The binding site on this LNS2/PITP domain-containing protein from Pseudomonadota poses a mixed chemical problem. Hydrophobic side chains lie beside asparagines and charged residues, mostly on loops, so a binder must cover nonpolar surface without leaving buried polar groups unpaired. All structures here are models, and all effects on binding are computed from them rather than measured.

Target sequence: MRLFAFAAMALGVSGCAQVPPAEVPPTSATQHHVVVLDIDGTLTPNNADVFEPRPSAAEAVGALSKKGYKIVYVTTRIPLFQSMLPKWLQDNGFPDGSSLHIAQTSEERADPSDFKAGILALYSQKGWSLDYAYGDSSTDFTAYAKAGIPREHVFALKRRDAKVCQDGAYQACLDGWSEHLPYIEREIPSAR

Starting minibinder: QSNLTPAERQREMKRLAERLRVLAPIIMANPGNRRALRTFRRLVIRYLRLLAEDAGFDNYNFAQ

Folding the sequences together gives this model.
């Protein structure tokens, strides 16, 4: 098996190309704190409405970024809808779209908690502090716990039309981002 | 559940994927196209249900 052949084939099918894996950057003198975000169900209302941003999601993530946090997106979104993600983030005003980590294989997609925890471990190895995390599924909360994010700094988003958030270790189950804006303002410290 | 055989399920998933590939750029070009969005959402829900049945994945992002 040759990695060069993989790259050549990916270029040959540009209309259906997966989003390539992002690199984990080193920390800098001015930034070393991360907020982690899932996408489907967290920035969108559920796994089916892949074009719909949740109300206030971009405002909330923007507020976190303005406080100095690096925004890190981790997702196991299926290949059918991956190629739109970079433009979707940009068009809807989400910051740090280059920090988008998408599962690359069916094996990674079959074990989302392991995939996401692995990406987050790379951030920790590079010196990043993983301060807050947001998700909607139990596999998110498992990944965040494995990555060492305290439950008091984890927030669950309830999927649209669900009665409750999925089980996991988190501080609160949110109906949406709007109710969380005051918490970001008042309780989440500046990462500067 | 779908009541489809594995082979029928794979064929239906390919059909749905092709329709979704046509709709996605239309919606990206015009996110206010409510008819295209409703159609897309309906097709995605069916696709994800079949994917969960077919793959046997314990993966909430695929099945829901």
């Amino acid at each position: 098996m040759r990695l060069f052949a993989f790259a050549a084939m990916a270029l040959g099918v540009s209309g259906c190309a997966q989003v390539p894996p992002a690199e984990v950057p080193p920390t800098s003198a001015t930034q070393h704190h991360v907020v982690v975000l899932d996408i489907d169900g967290t920035l969108t209302p559920n796994n089916a409405d892949v074009f719909e941003p949740r109300p206030s999601a971009a405002e909330a993530v923007g507020a976190l970024s303005k406080k100095g946090y690096k925004i890190v997106y981790v997702t196991t979104r299926i290949p059918l809808f991956q190629s739109m993600l970079p433009k979707w983030l940009q068009d809807n005003g989400f910051p740090d779209g280059s920090s988008l980590h998408i599962a690359q294989t069916s094996e990674e997609r079959a074990d989302p908690s392991d995939f996401k925890a692995g990406i987050l471990a790379l951030y920790s190895q590079k010196g990043w502090s993983l301060d807050y995390a947001y998700g909607d599924s139990s596999t998110d909360f498992t990944a965040y716990a494995k990555a060492g994010i305290p439950r008091e700094h984890v927030f669950a988003l309830k999927r649209r039309d669900a009665k409750v958030c999925q089980d996991g270790a988190y501080q609160a189950c949110l109906d949406g981002w709007s109710e969380h804006l005051p918490y970001i303002e008042r309780e989440i410290p500046s990462a500067r | 559940q779908s009541n489809l055989t594995p082979a029928e399920r794979q064929r239906e998933m390919k059909r749905l994927a092709e329709r979704l590939r046509v709709l996605a750029p239309i919606i990206m070009a015009n996110p206010g196209n409510r008819r295209a969005l409703r159609t897309f959402r309906r097709l995605v829900i069916r696709y994800l249900r079949l994917l969960a049945e077919d793959a046997g994945f314990d993966n909430y992002n695929f099945a829901q």

The 64-residue binder sets two helices against the target and ends in a loop. Each mutant is compared with the parent sequence, meaning the best design up to that point.

Val44→Glu changes a residue in the binder's second helix that rests against target Ala48 and Phe81. Computed binding goes down. The mutant cannot be placed reliably on the target, probably because a carboxylate is costly to bury between nonpolar side chains.

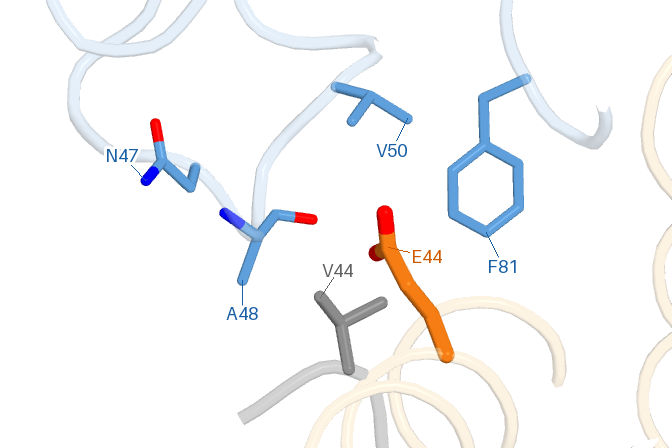
Val44→Glu, with the old side chain in gray, the new one in orange, and target Asn47, Ala48, Val50 and Phe81 in blue. Each close-up shows one of several predicted models, with close polar atoms joined by dashes; the description keeps to bonds found in a majority of the models.

Tyr47→Arg, a turn further along, replaces a ring that lies against target Ile78 and Leu80. The mutation is predicted to weaken binding, and no dependable pose emerges. These aliphatic residues likely suit a broad aromatic face better than a flexible, charged chain.

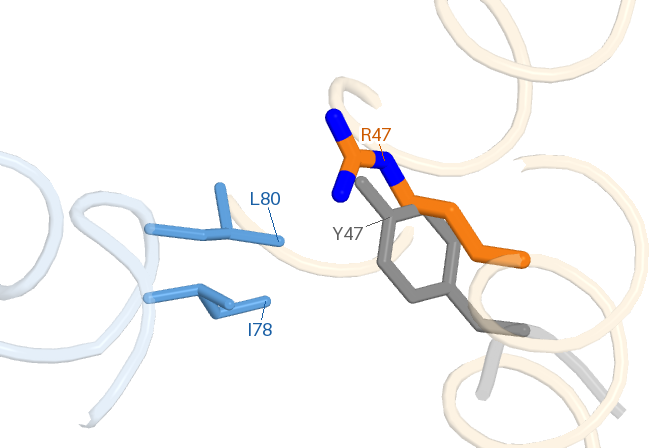
Tyr47→Arg beside target Ile78 and Leu80.

Ala17→Trp enlarges a first-helix residue that touches target Leu80. Predicted affinity is about the same. Tryptophan also meets Leu80, but the binder shifts and its Tyr47 loses contact with that residue, so the added bulk may merely trade one interaction for another.

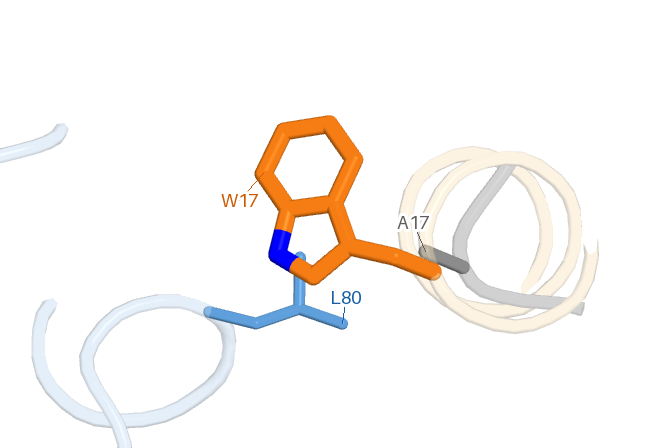
Ala17→Trp beside target Leu80.

Tyr60→Gln alters the binder's terminal loop, where the tyrosine grazes target Asn47. It is predicted to be harmless, with no gain. Glutamine finds no lasting partner, suggesting that the ring's glancing contact contributes little in this parent sequence.

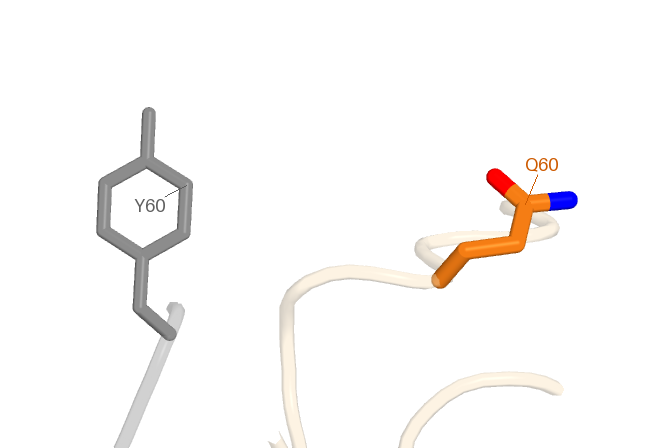
Tyr60→Gln, with the old binder overlaid on the new pose and no target residue near enough to draw.

Arg21→Leu removes a charge from a first-helix position in contact with target Leu80. Computed binding holds roughly level. In a shifted pose, leucine touches target Cys16 as well as Leu80, but the extra contact brings no evident benefit.

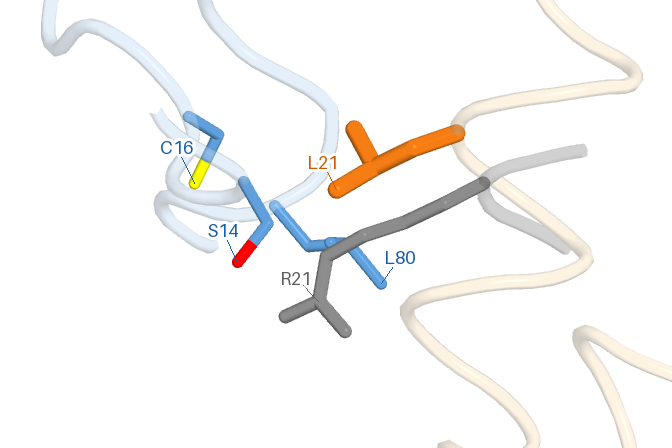
Arg21→Leu with target Ser14, Cys16 and Leu80.

Leu20→Phe puts a ring where the first helix meets target Leu80 and Phe81. The change is computed to be neutral. Phenylalanine keeps both partners, and as the pose adjusts, binder Arg41 gains target Ala48 while binder Ala17 loses Leu80. Either hydrophobic side chain seems adequate, and the parent sequence keeps leucine.

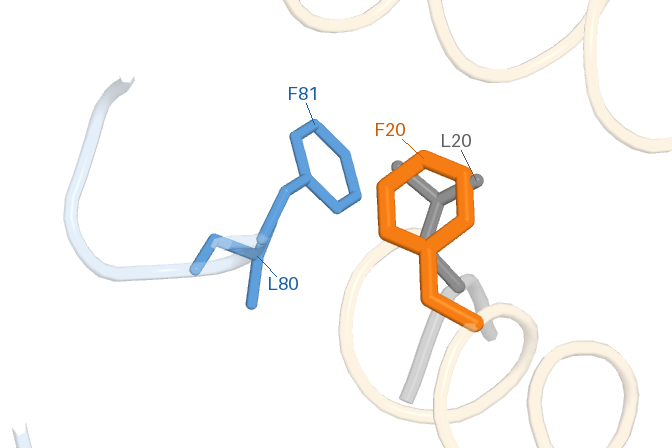
Leu20→Phe with target Leu80 and Phe81.

Asp54→Ala replaces a second-helix residue that has no consistent contact with the target. Predicted affinity rises, and the mutation enters the parent sequence. The pose shifts, but alanine has no steady partner either, so direct contacts do not explain the gain. One possibility is that alanine, a better helix former than aspartate, steadies the helix.

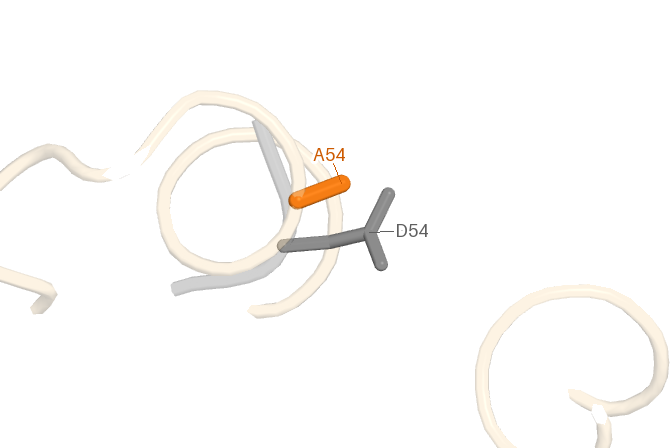
Asp54→Ala, with no target residue near enough to draw.

Arg41→His changes a second-helix residue that lies against target Asp49 and forms a salt bridge with it. Computed binding goes down sharply, and the binder's placement becomes uncertain. Histidine is shorter and mostly uncharged, so it probably cannot maintain the ion pair.

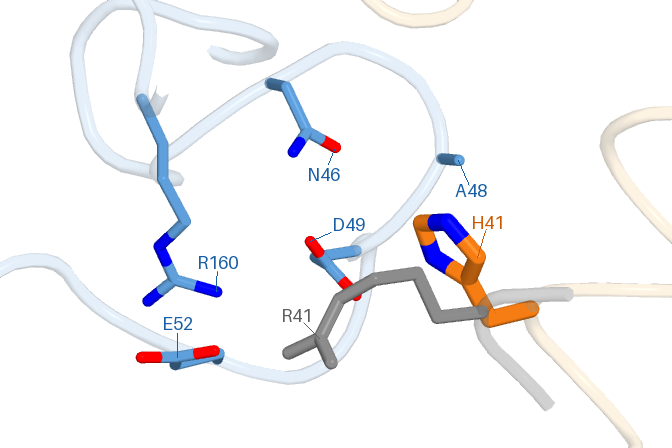
Arg41→His with target Asn46, Ala48, Asp49, Glu52 and Arg160.

Met28→Asn affects a first-helix side chain nestled against target Phe51 and Lys87. This is predicted to be harmful. No trustworthy pose is available, but a short polar amide seems a poor substitute for methionine, which can mold itself to an aromatic ring and the hydrocarbon stem of a lysine.

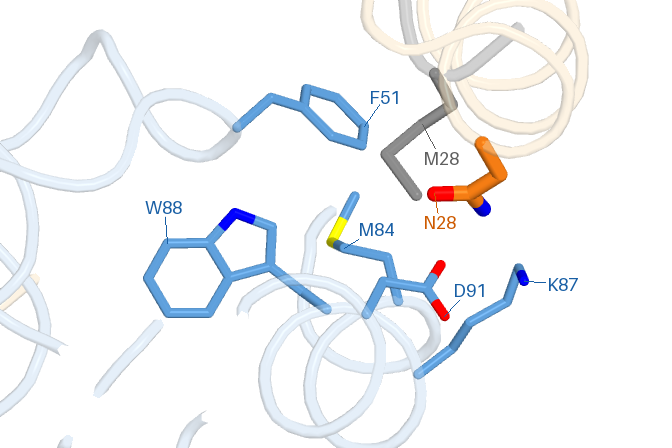
Met28→Asn with target Phe51, Met84, Lys87, Trp88 and Asp91.

Arg41→Phe exchanges the salt-bridge partner of target Asp49 for an aromatic residue. Predicted affinity falls steeply, with no well-defined complex. Phenylalanine offers bulk without charge or side-chain hydrogen bond donors, which suggests that filling the space is not enough.

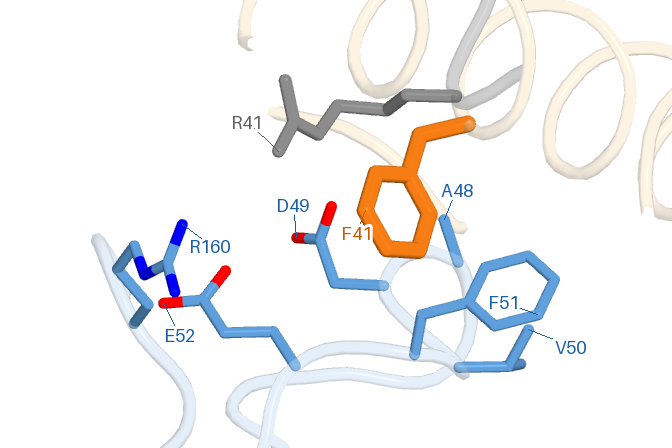
Arg41→Phe overlaid on the parent's pose, with target Ala48, Asp49, Val50, Phe51, Glu52 and Arg160.

Leu48→Val shortens a second-helix side chain that leans on target Asn47. The mutation is computed to be strongly unfavorable, and the model leaves the binding mode unresolved. Although still hydrophobic, valine may fall short of Asn47, and its branching next to the backbone is less suited to a helix.

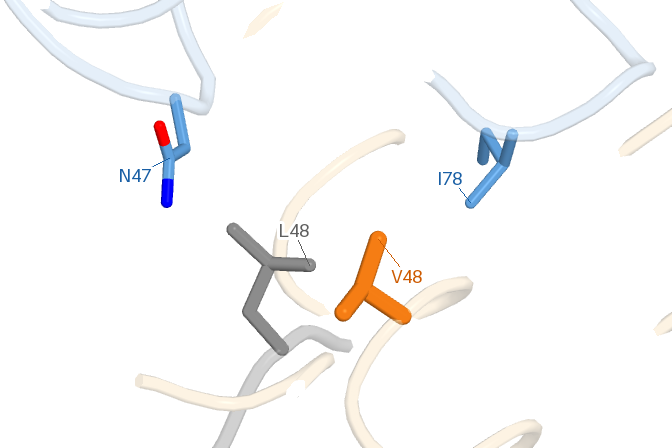
Leu48→Val with target Asn47 and Ile78.

Arg41→Asp reverses the charge that pairs with target Asp49. It is predicted to weaken binding greatly, again without a reliable pose. Repulsion between carboxylates may contribute, but since histidine and phenylalanine also fare badly, the simplest shared explanation is the loss of a long, positive side chain.

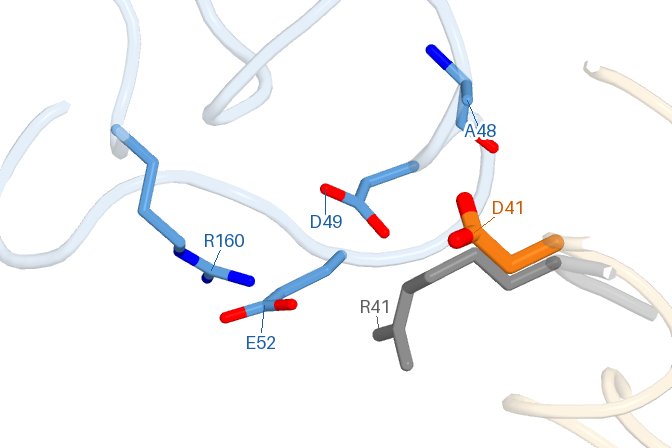
Arg41→Asp with target Ala48, Asp49, Glu52 and Arg160.

Phe62→Pro lies in the terminal loop, at a residue joined to target Asn47 by a backbone hydrogen bond. Computed binding goes up substantially, and the parent sequence becomes Asp54→Ala + Phe62→Pro. In the shifted pose, proline rests against target Ala48, and its backbone hydrogen-bonds to the backbones of Asn47 and Ala48. Binder Ala63 also gains a backbone hydrogen bond with target Asn46. Proline's ring restricts backbone rotation and plausibly holds the loop in a shape that matches the target's.

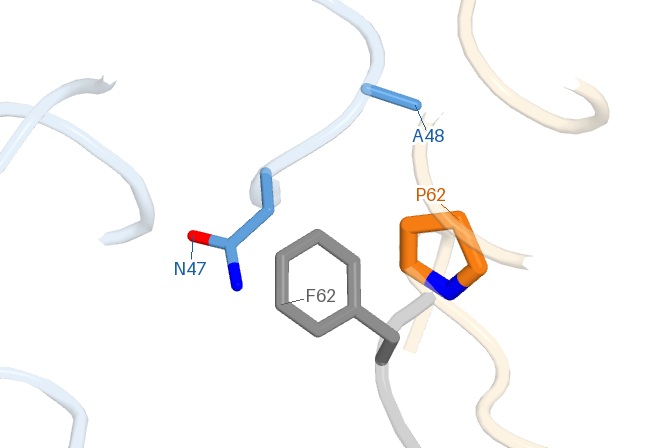
Phe62→Pro, with the old binder overlaid on the new pose beside target Asn47 and Ala48.

Arg21→Phe replaces an arginine that now only skims target Val13, Ser14 and Gly15. Predicted affinity falls. The binder moves, and the ring makes just a faint contact with target Cys16. Leucine is tolerated here in an earlier parent sequence, so ring shape may matter more than lost charge, though the contacts do not settle this.

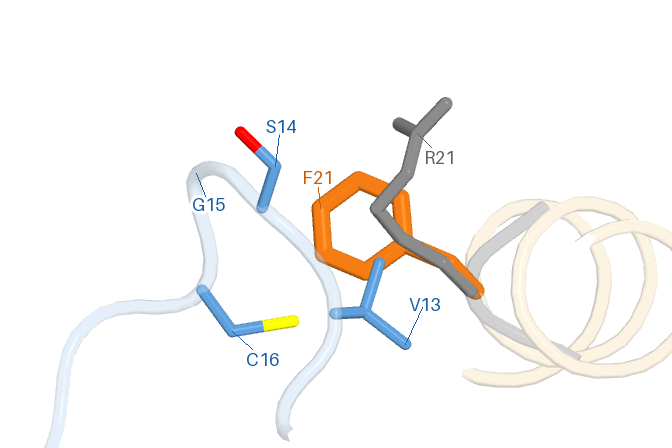
Arg21→Phe with target Val13, Ser14, Gly15 and Cys16.

Met13→Val trims a first-helix residue that sits against target Leu11. Computed binding is essentially unchanged. Valine makes no persistent contact, and binder Ala17 loses touch with target Leu80, so both lost interactions appear dispensable.

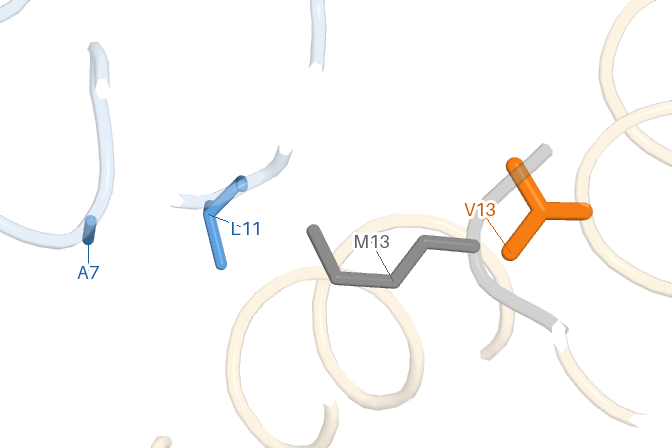
Met13→Val with target Ala7 and Leu11.

Gln10→Leu removes a first-helix amide that hydrogen-bonds to the backbone of target Ala10. The mutation is predicted to be harmless but no help. Leucine merely brushes target Val13. The original hydrogen bond is probably worth little, perhaps because water can take its place.

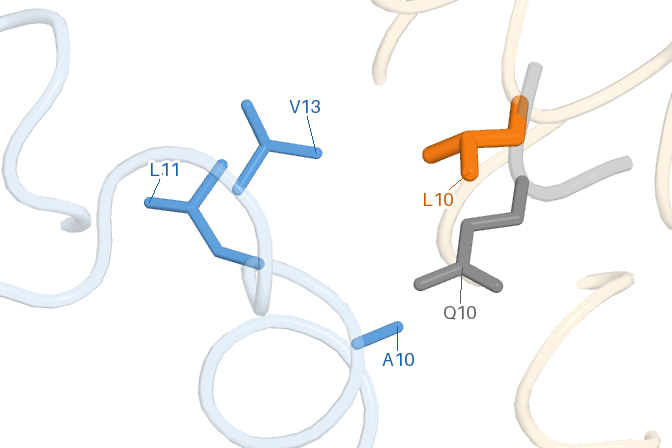
Gln10→Leu with target Ala10, Leu11 and Val13.

Ala24→Val enlarges a first-helix residue that only just reaches target Phe51. It is predicted to strengthen binding and is kept. Valine fits against target Phe51, Phe81 and Met84, while the pose shifts and binder Ile45 loses target Ala48. The added methyl groups likely fill a hydrophobic gap well enough to outweigh that loss.

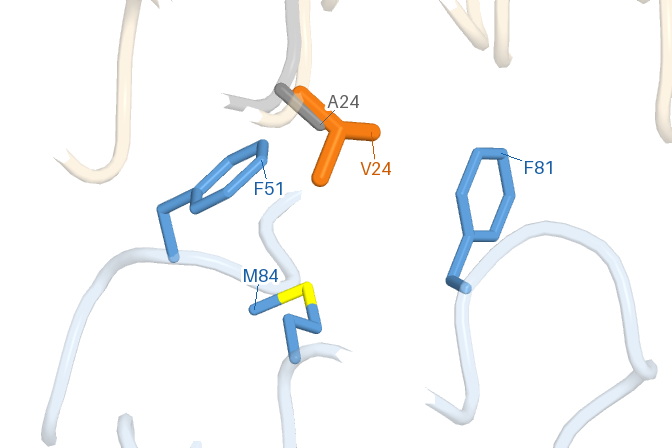
Ala24→Val with target Phe51, Phe81 and Met84.

The best design overall is Ala24→Val + Asp54→Ala + Phe62→Pro. Its predicted binding is far stronger than that of the start, and its interface is modelled with confidence.

Final sequence: QSNLTPAERQREMKRLAERLRVLVPIIMANPGNRRALRTFRRLVIRYLRLLAEAAGFDNYNPAQ

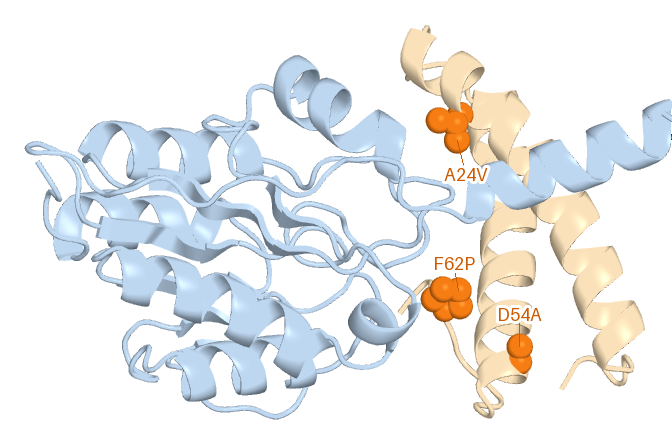
The final complex, with the target in pale blue, the binder in pale orange, and side chains that differ from the start as orange spheres.

Against this target, the predictions favor a closely fitted hydrophobic face. Binder Val24, Ile27, Met28, Leu37 and Phe40 gather around target Phe51, while binder Leu20, Val44, Tyr47 and Leu51 cover the patch formed by target Ile78, Leu80 and Phe81. In the binder, valine is preferred to alanine at position 24, and position 20 accepts leucine or phenylalanine. Leucine is strongly preferred to valine at 48, although it is not among the final model's main contacts.

On the polar side, the predictions favor arginine at binder position 41, paired with target Asp49, and proline at 62, where the binder's loop makes backbone hydrogen bonds with target Asn46 through Ala48. In the final model, binder Tyr60 and Gln64 add hydrogen bonds to target Asn47 and Arg159, respectively. Alanine is favored over aspartate at binder position 54 despite having no steady contact.

The binder changes to avoid are replacing Arg41 with a neutral or acidic residue, shortening Leu48, introducing polar or charged side chains at 28, 44 or 47, and placing phenylalanine at 21. The mutations tried at 10, 13, 17 and 60 leave predicted binding about where it is.